# Minibinder variants against cell wall mannoprotein 1

Target, cell wall mannoprotein 1 from Tilletia: MQLKNVFFSVLALGTVCSAAIAHPNHVSLSRKAVDSKSALVDPVVNLHLTLTVPIKEIVGTVEATLATVGSAVDLTESAVHQLSDSLKPYIDDITDAVESTAEYLVSALQKGTLILTDDLKAAAQAVGDALALVLKKLEMTGELVMKTLKEEVYGLAQAGMFLFGQLEHLVEGLAKAIQGTVEELVVRANKVGADVDGLLFAIGKSLGQILHDLLFG

Starting minibinder: MTKEKRAEAQRKYRKFERKFNEFEAASDERERNGGTEADKRKSARAALAMYREFLRFTVFVEKNQ

The two are predicted to dock like this:
Amino acid sequence: MQLKNVFFSVLALGTVCSAAIAHPNHVSLSRKAVDSKSALVDPVVNLHLTLTVPIKEIVGTVEATLATVGSAVDLTESAVHQLSDSLKPYIDDITDAVESTAEYLVSALQKGTLILTDDLKAAAQAVGDALALVLKKLEMTGELVMKTLKEEVYGLAQAGMFLFGQLEHLVEGLAKAIQGTVEELVVRANKVGADVDGLLFAIGKSLGQILHDLLFG
Amino acid sequence: MTKEKRAEAQRKYRKFERKFNEFEAASDERERNGGTEADKRKSARAALAMYREFLRFTVFVEKNQ
Repeated sequence: MQLKNVFFSVLALGTVCSAAIAHPNHVSLSRKAVDSKSALVDPVVNLHLTLTVPIKEIVGTVEATLATVGSAVDLTESAVHQLSDSLKPYIDDITDAVESTAEYLVSALQKGTLILTDDLKAAAQAVGDALALVLKKLEMTGELVMKTLKEEVYGLAQAGMFLFGQLEHLVEGLAKAIQGTVEELVVRANKVGADVDGLLFAIGKSLGQILHDLLFG
Repeated sequence: MTKEKRAEAQRKYRKFERKFNEFEAASDERERNGGTEADKRKSARAALAMYREFLRFTVFVEKNQ
């Protein structure tokens, strides 16, 4: 059982490091909301429902701002900061909901308490589409707003990777439902200077070498 | 773990290792080409393929100790 304990530790370490880097100071509110009373609902279906309000607020805020100024390139420095500040809490709410759901999946899988429905694959696709809409609207705000939101974009990318991993752990092949969206999140996080590639290299190189030595050593 | 299950774990690890090498190569090509959008997407796809195989490997070991 030594090998099993090491693999659990490596998987848990990779998961904890991703979550801790993304949101060291934003921990309490959205996690409580995801934890509340979802025992009767597929957690991925619940995630999609939970995303509805913050996505609506992001879409509305971006569309109202761009309707006023015509395009992102016409945003003044003050308007860039104002728009960024307005979007931050909703992006954080999305990130926290995604992370909390992925954390719930880890716990529920270990305890054997998870209830899965026939809607799981469709719900995962709907979550992927919802996150793709968020990313599309954020990109419409332009490079200056995206760089101002660097930490929020990084956190969202890490949350997406965390969920991607837990969906694949839950059902082989399920992560494909959000794969395209998570790919774009990784690309956009790296573009704004949030080094998601460095995290993925560390997982592949450092943790992989430890596992190799345990299997072949 | 049985000899057969250890051999299967080793095969799954080698698949993960191939995907890590592919991710590393795609990342190097992206940097050589100046970071085109196509190369960035290829690199991200390779990174997620590597991560997926890592998780498949760890799930197999978890279930078949």

All structures and binding outcomes here are computed predictions rather than measurements.

## The start of the second helix

The first design changes K to Y at position 40, where the binder's lysine lies against target V187. The Y40 form is predicted to grip the target far more tightly and becomes the running best. Tyrosine reaches target V187, N190 and K191, and binder E37 gains a salt bridge to K191. The ring probably covers this surface better while removing a positive charge near K191.

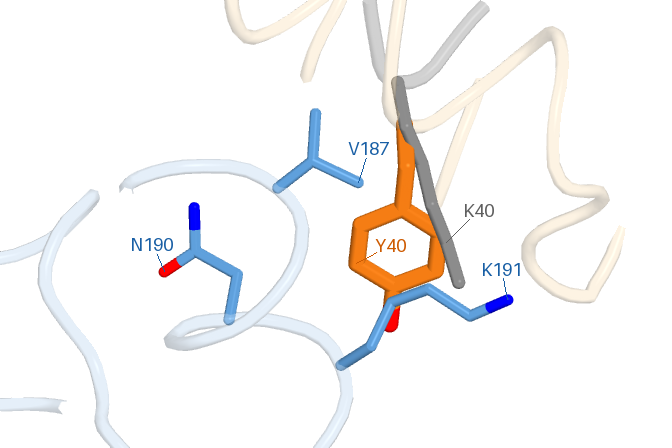
K to Y at position 40, with the old side chain gray, the new one orange, and target V187, N190 and K191 blue. Throughout, dashed lines are the polar contacts of just the one model drawn; the text follows the consensus of the predictions, so the two can differ.

The next design changes E to F at position 37, replacing the salt-bridge partner of target R188 and K191. This is predicted to reduce affinity relative to the running best, so E37 stays. Phenylalanine touches target V187, R188 and K191, but apparently cannot make up for the lost charge pairing.

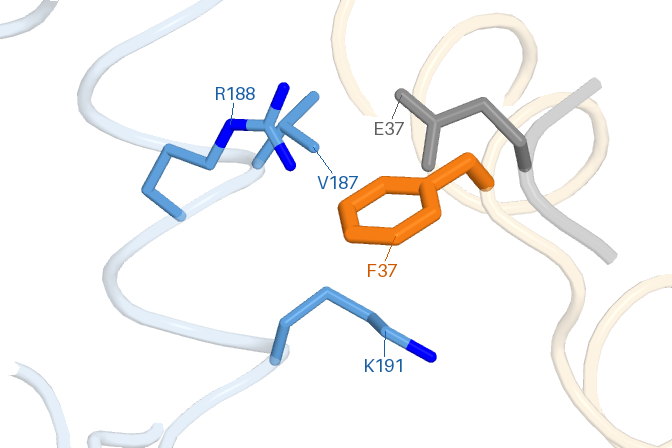
E to F at position 37, beside target V187, R188 and K191.

## Along the two-helix face

Two second-helix changes come together: A to G at position 47, which touches target L200, and F to A at position 57, which touches target L211 and L215. The modelled variant engages the target more strongly than the running best, and both changes are carried forward. The smaller residues only graze the target, but binder V61 now meets target L215, and binder R6 hydrogen-bonds to the backbone of target L214. Less bulk may let neighbours settle closer, though neither change can be credited alone.

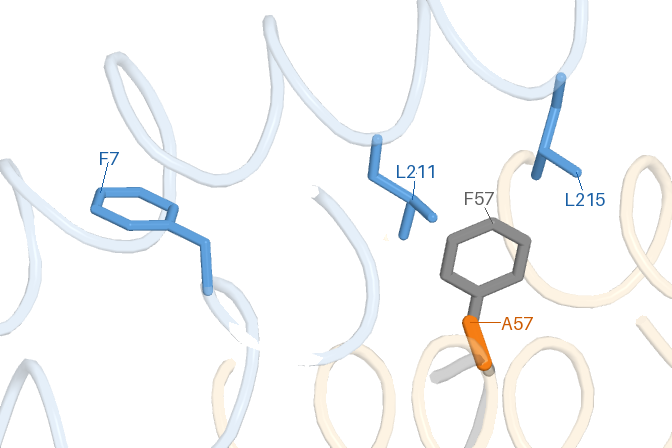
F to A at position 57, with target F7, L211 and L215.

Changing Y back to K at position 40 removes the ring from target V187, N190 and K191. This is computed to be an affinity-reducing change, so Y40 remains. Lysine merely brushes V187 and K191, supporting the idea that this patch favors broad coverage.

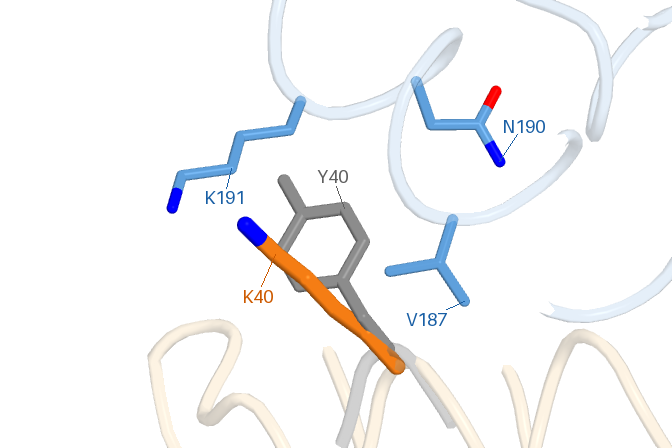
Y to K at position 40, with target V187, N190 and K191.

Consider R to K at position 30, a first-helix partner of target D197, together with F to L at position 54, which meets target I203, L207 and L211. The pair helps predicted binding and joins the running best. K30 keeps the salt bridge, L54 retains I203 and L207, and binder S27 and S43 gain hydrogen bonds to D197. A better fit of leucine, the added polar bonds, or both could be responsible.

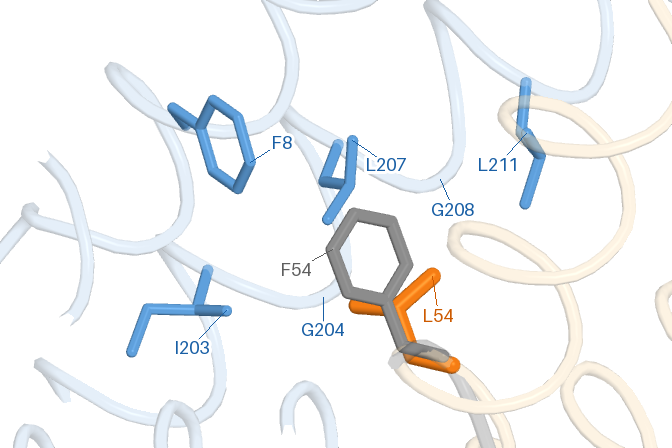
F to L at position 54, with target I203, L207 and L211.

Next come A to L at position 9, beside target L215, and L to I at position 48, against target V182 and E183. Once these are made, the predicted interaction is about as strong as in the running best, and neither is kept. Binder L9 adds target L214, while I48 adds target F164, Q179 and V186. The loss of binder Q10's hydrogen bond and binder R45's salt bridge may offset the extra packing.

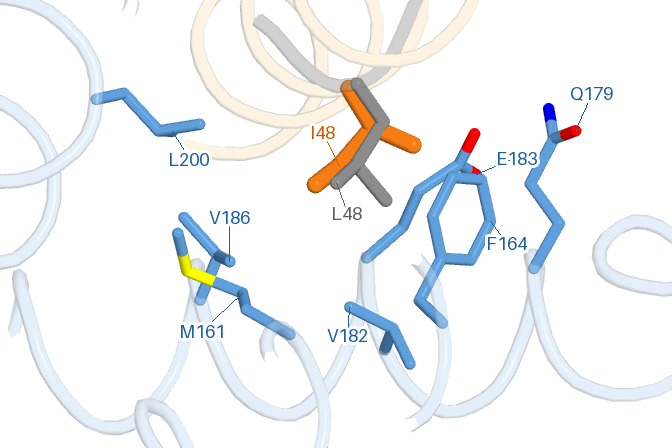
L to I at position 48, among target F164, Q179, V182, E183 and V186.

Another design combines Y to K at position 40 with L to S at position 48, replacing residues that cover target V187, N190 and K191, and V182 and E183, respectively. This form is predicted to grip the target far less tightly and is set aside. K40 finds no lasting partner, and S48 retains only E183. The drop exceeds that for K40 alone in an earlier background, suggesting that nonpolar bulk at position 48 also matters.

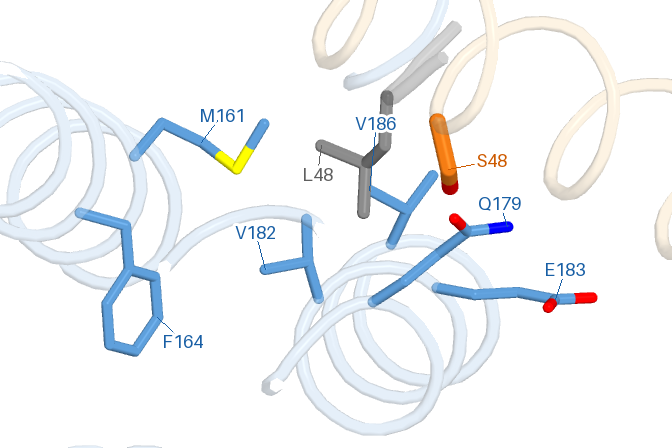
L to S at position 48, with target F164, V182 and E183.

A to L at position 9, beside target L215, is now paired with V to I at position 59, beside target H169. The pair is predicted to roughly preserve affinity and is not adopted. Binder I59 additionally reaches target E168, while binder Q10 trades its hydrogen bond to L215 for packing. Larger aliphatic side chains seem to offer little here.

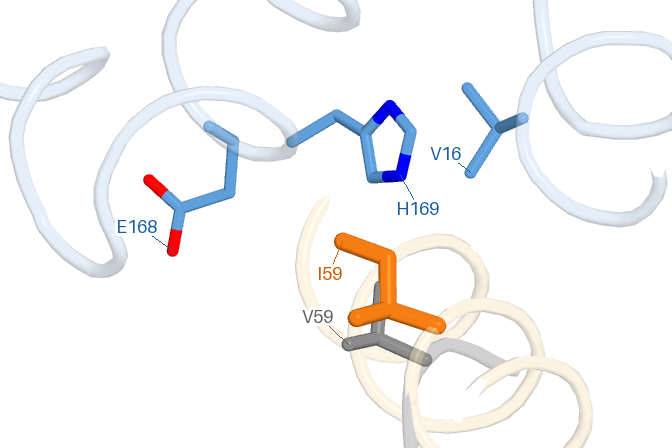
V to I at position 59, with target V16, E168 and H169.

## Charged edges and neighbouring nonpolar patches

Changing R to L at position 41 removes both a salt bridge to target E184 and a like charge near target R188. The variant is expected to engage the target about as strongly as the running best, which stands. Leucine rests against target V187, and this contact, with the relief of repulsion, may balance the lost attraction.

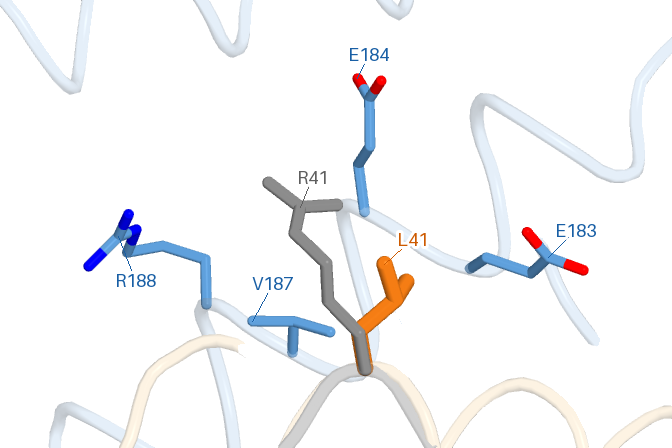
R to L at position 41, with target E184, V187 and R188.

Midway along the second helix, M to F at position 50 alters a residue lying against target L200 and G204. The change is essentially affinity-neutral in the prediction, so M50 stays. Phenylalanine meets the same residues, suggesting that either large nonpolar side chain serves.

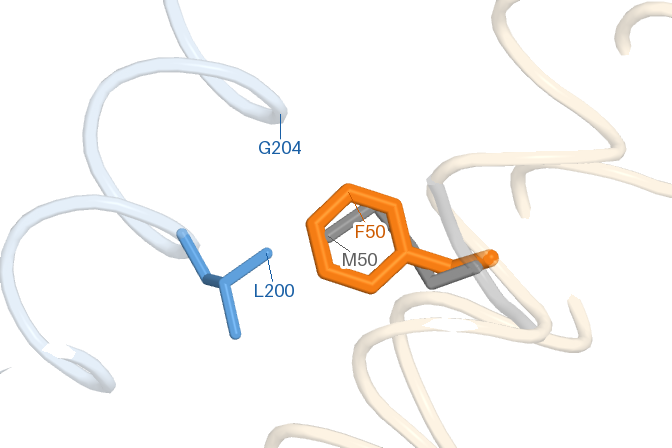
M to F at position 50, with target L200 and G204.

Now take E to I at position 62, near the binder's C terminus, where glutamate touches target K4 and F7 and hydrogen-bonds to target H169. Predicted binding hardly changes, and E62 is retained. Isoleucine contacts target L3 and K4, perhaps substituting nonpolar contact for the hydrogen bond.

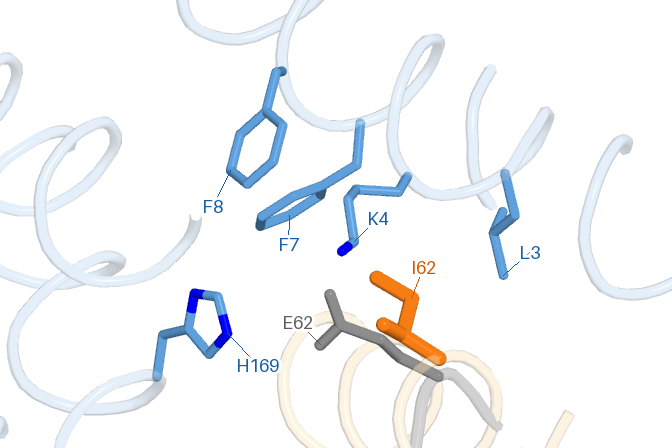
E to I at position 62, with target L3, K4, F7 and H169.

R to I at position 56 replaces an arginine that forms salt bridges with target E168 and E172. With this change, the computed strength of the interaction is largely preserved, and the running best stands. Isoleucine makes no consistent contact, so those bridges probably contribute little, as is common where water competes for charged groups.

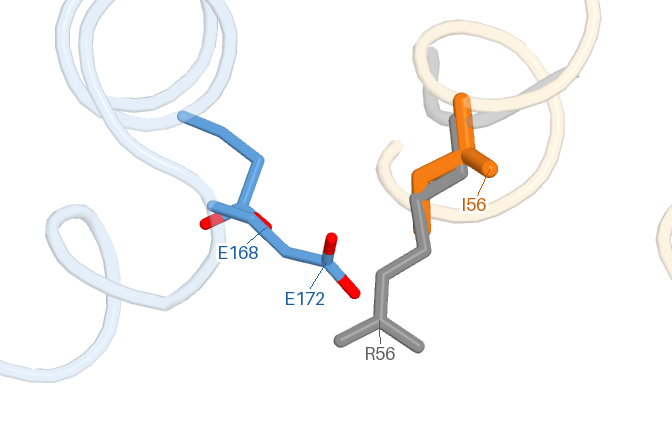
R to I at position 56, with target E168 and E172.

The next design changes E to Q at position 24, against target F201, and R to G at position 45, which pairs with target E183. This form is predicted to grip about as tightly and is not carried forward. Q24 keeps the F201 contact, whereas G45 scarcely reaches E183. Neither binder charge appears essential.

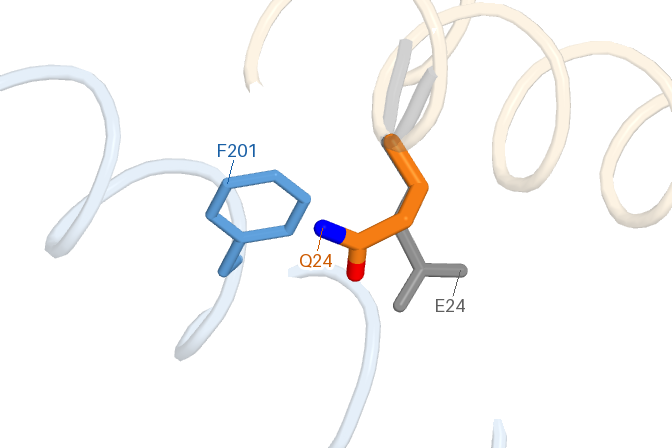
E to Q at position 24, beside target F201.

R to K at position 56, the partner of target E168 and E172, accompanies T to I at position 58, beside target F7. Together they are predicted to leave affinity near that of the running best, and neither is kept. K56 only skims the glutamates, while I58 adds target L207. The effects may be small or may cancel.

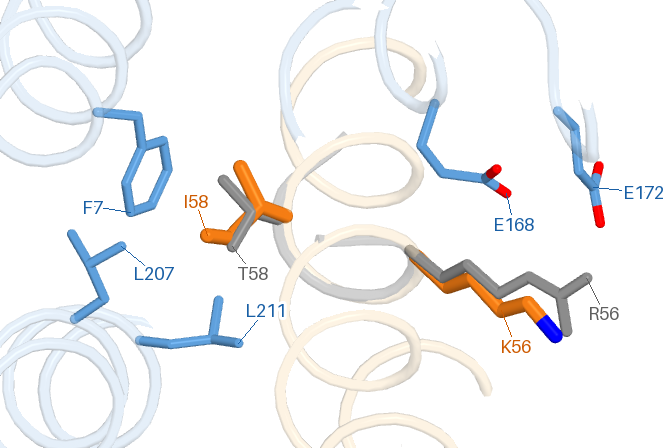
R to K at position 56 and T to I at position 58, with target F7, E168, E172 and L207.

V to M at position 61 lengthens a side chain touching target F7, L211 and L215. The modelled variant engages the target about as strongly, so V61 stays. Methionine exchanges L211 for target L214, plausibly an even trade within one nonpolar patch.

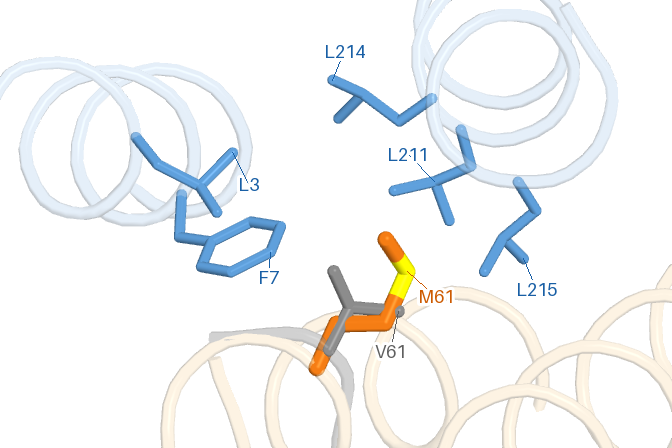
V to M at position 61, with target F7, L211, L214 and L215.

T to I at position 58, beside target F7, is next combined with E to I at position 62, which contacts target K4, F7 and H169. The combination is computed to be roughly affinity-neutral and is not adopted. I58 again reaches target L207, and I62 keeps K4 and F7 without the hydrogen bond to H169. Extra hydrophobicity at this end seems to bring no net benefit.

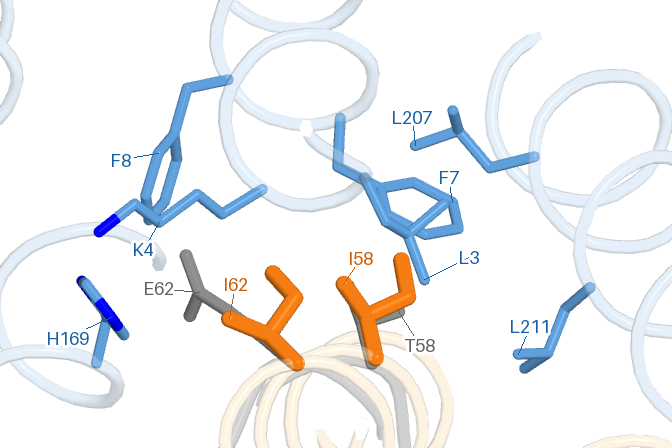
T to I at position 58 and E to I at position 62, with target K4, F7, H169 and L207.

Consider R to M at position 45, the partner of target E183, with R to Y at position 52, which touches target F164 and E168 and hydrogen-bonds to target Q179. Predicted binding is little altered, and both arginines stay. M45 makes only marginal contact, while Y52 keeps F164, reaches target K176 and hydrogen-bonds to E168. Tyrosine may simply take over arginine's mixed polar and packing role.

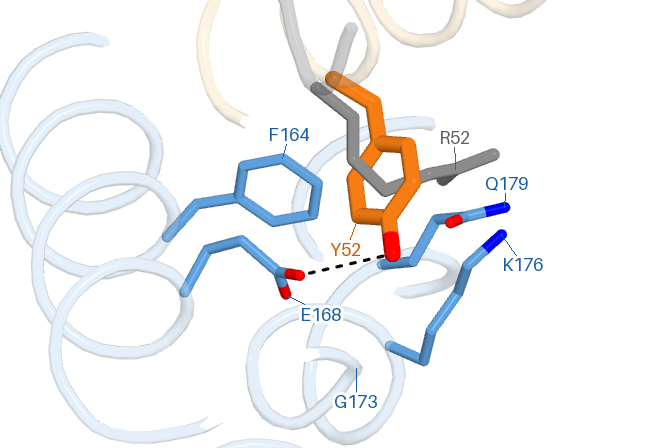
R to Y at position 52, with target F164, E168, K176 and Q179.

## The centre of the interface

M to E at position 50 and L to E at position 54 replace residues lying against target L200 and G204, and I203 and L207, respectively. Once both are made, the predicted interaction is severely undermined, and the pair is rejected. Neither glutamate holds a stable contact, and binder Y51 and V61 lose target M161 and L215, respectively. The likely cause is the cost of burying charge against a nonpolar surface, though the two changes are not separated.

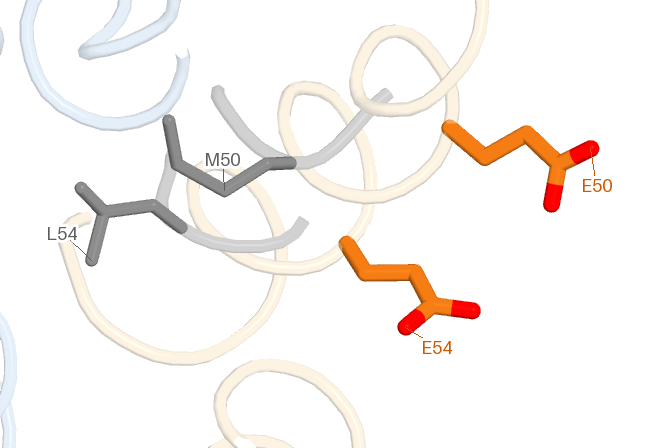
M to E at position 50 and L to E at position 54, with the old binder overlaid on the new pose and no target residue near enough to draw.

## What the target favors

The best design overall carries K30, Y40, G47, L54 and A57, and is predicted to bind far better than the start, with a confidently modelled interface: MTKEKRAEAQRKYRKFERKFNEFEAASDEKERNGGTEADYRKSARAGLAMYRELLRATVFVEKNQ

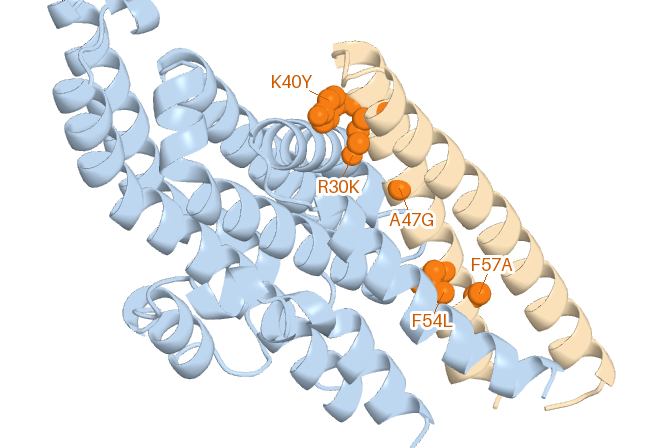
The final complex, with the target pale blue, the binder pale orange, and side chains that differ from the start as orange spheres.

The predictions favor a nonpolar binder face along target L200 to F216. Binder Y13, F16, F20, F23 and Y51 contribute to it, although none is varied here. Position 50 accepts methionine or phenylalanine, and nearby position 48 accepts leucine or isoleucine. Bigger is not always better: G47 with A57, and L54 with K30, are favored as pairs.

The clearest individual preferences are tyrosine at position 40, over target V187, N190 and K191, and glutamate at position 37, facing target R188 and K191. Binder positions 41, 45, 56 and 62 tolerate the loss of their charges, and larger nonpolar residues at 9, 58, 59 and 61 bring no evident gain. The predictions argue against lysine at 40, especially with serine at 48, against phenylalanine at 37, and against placing glutamates together at 50 and 54.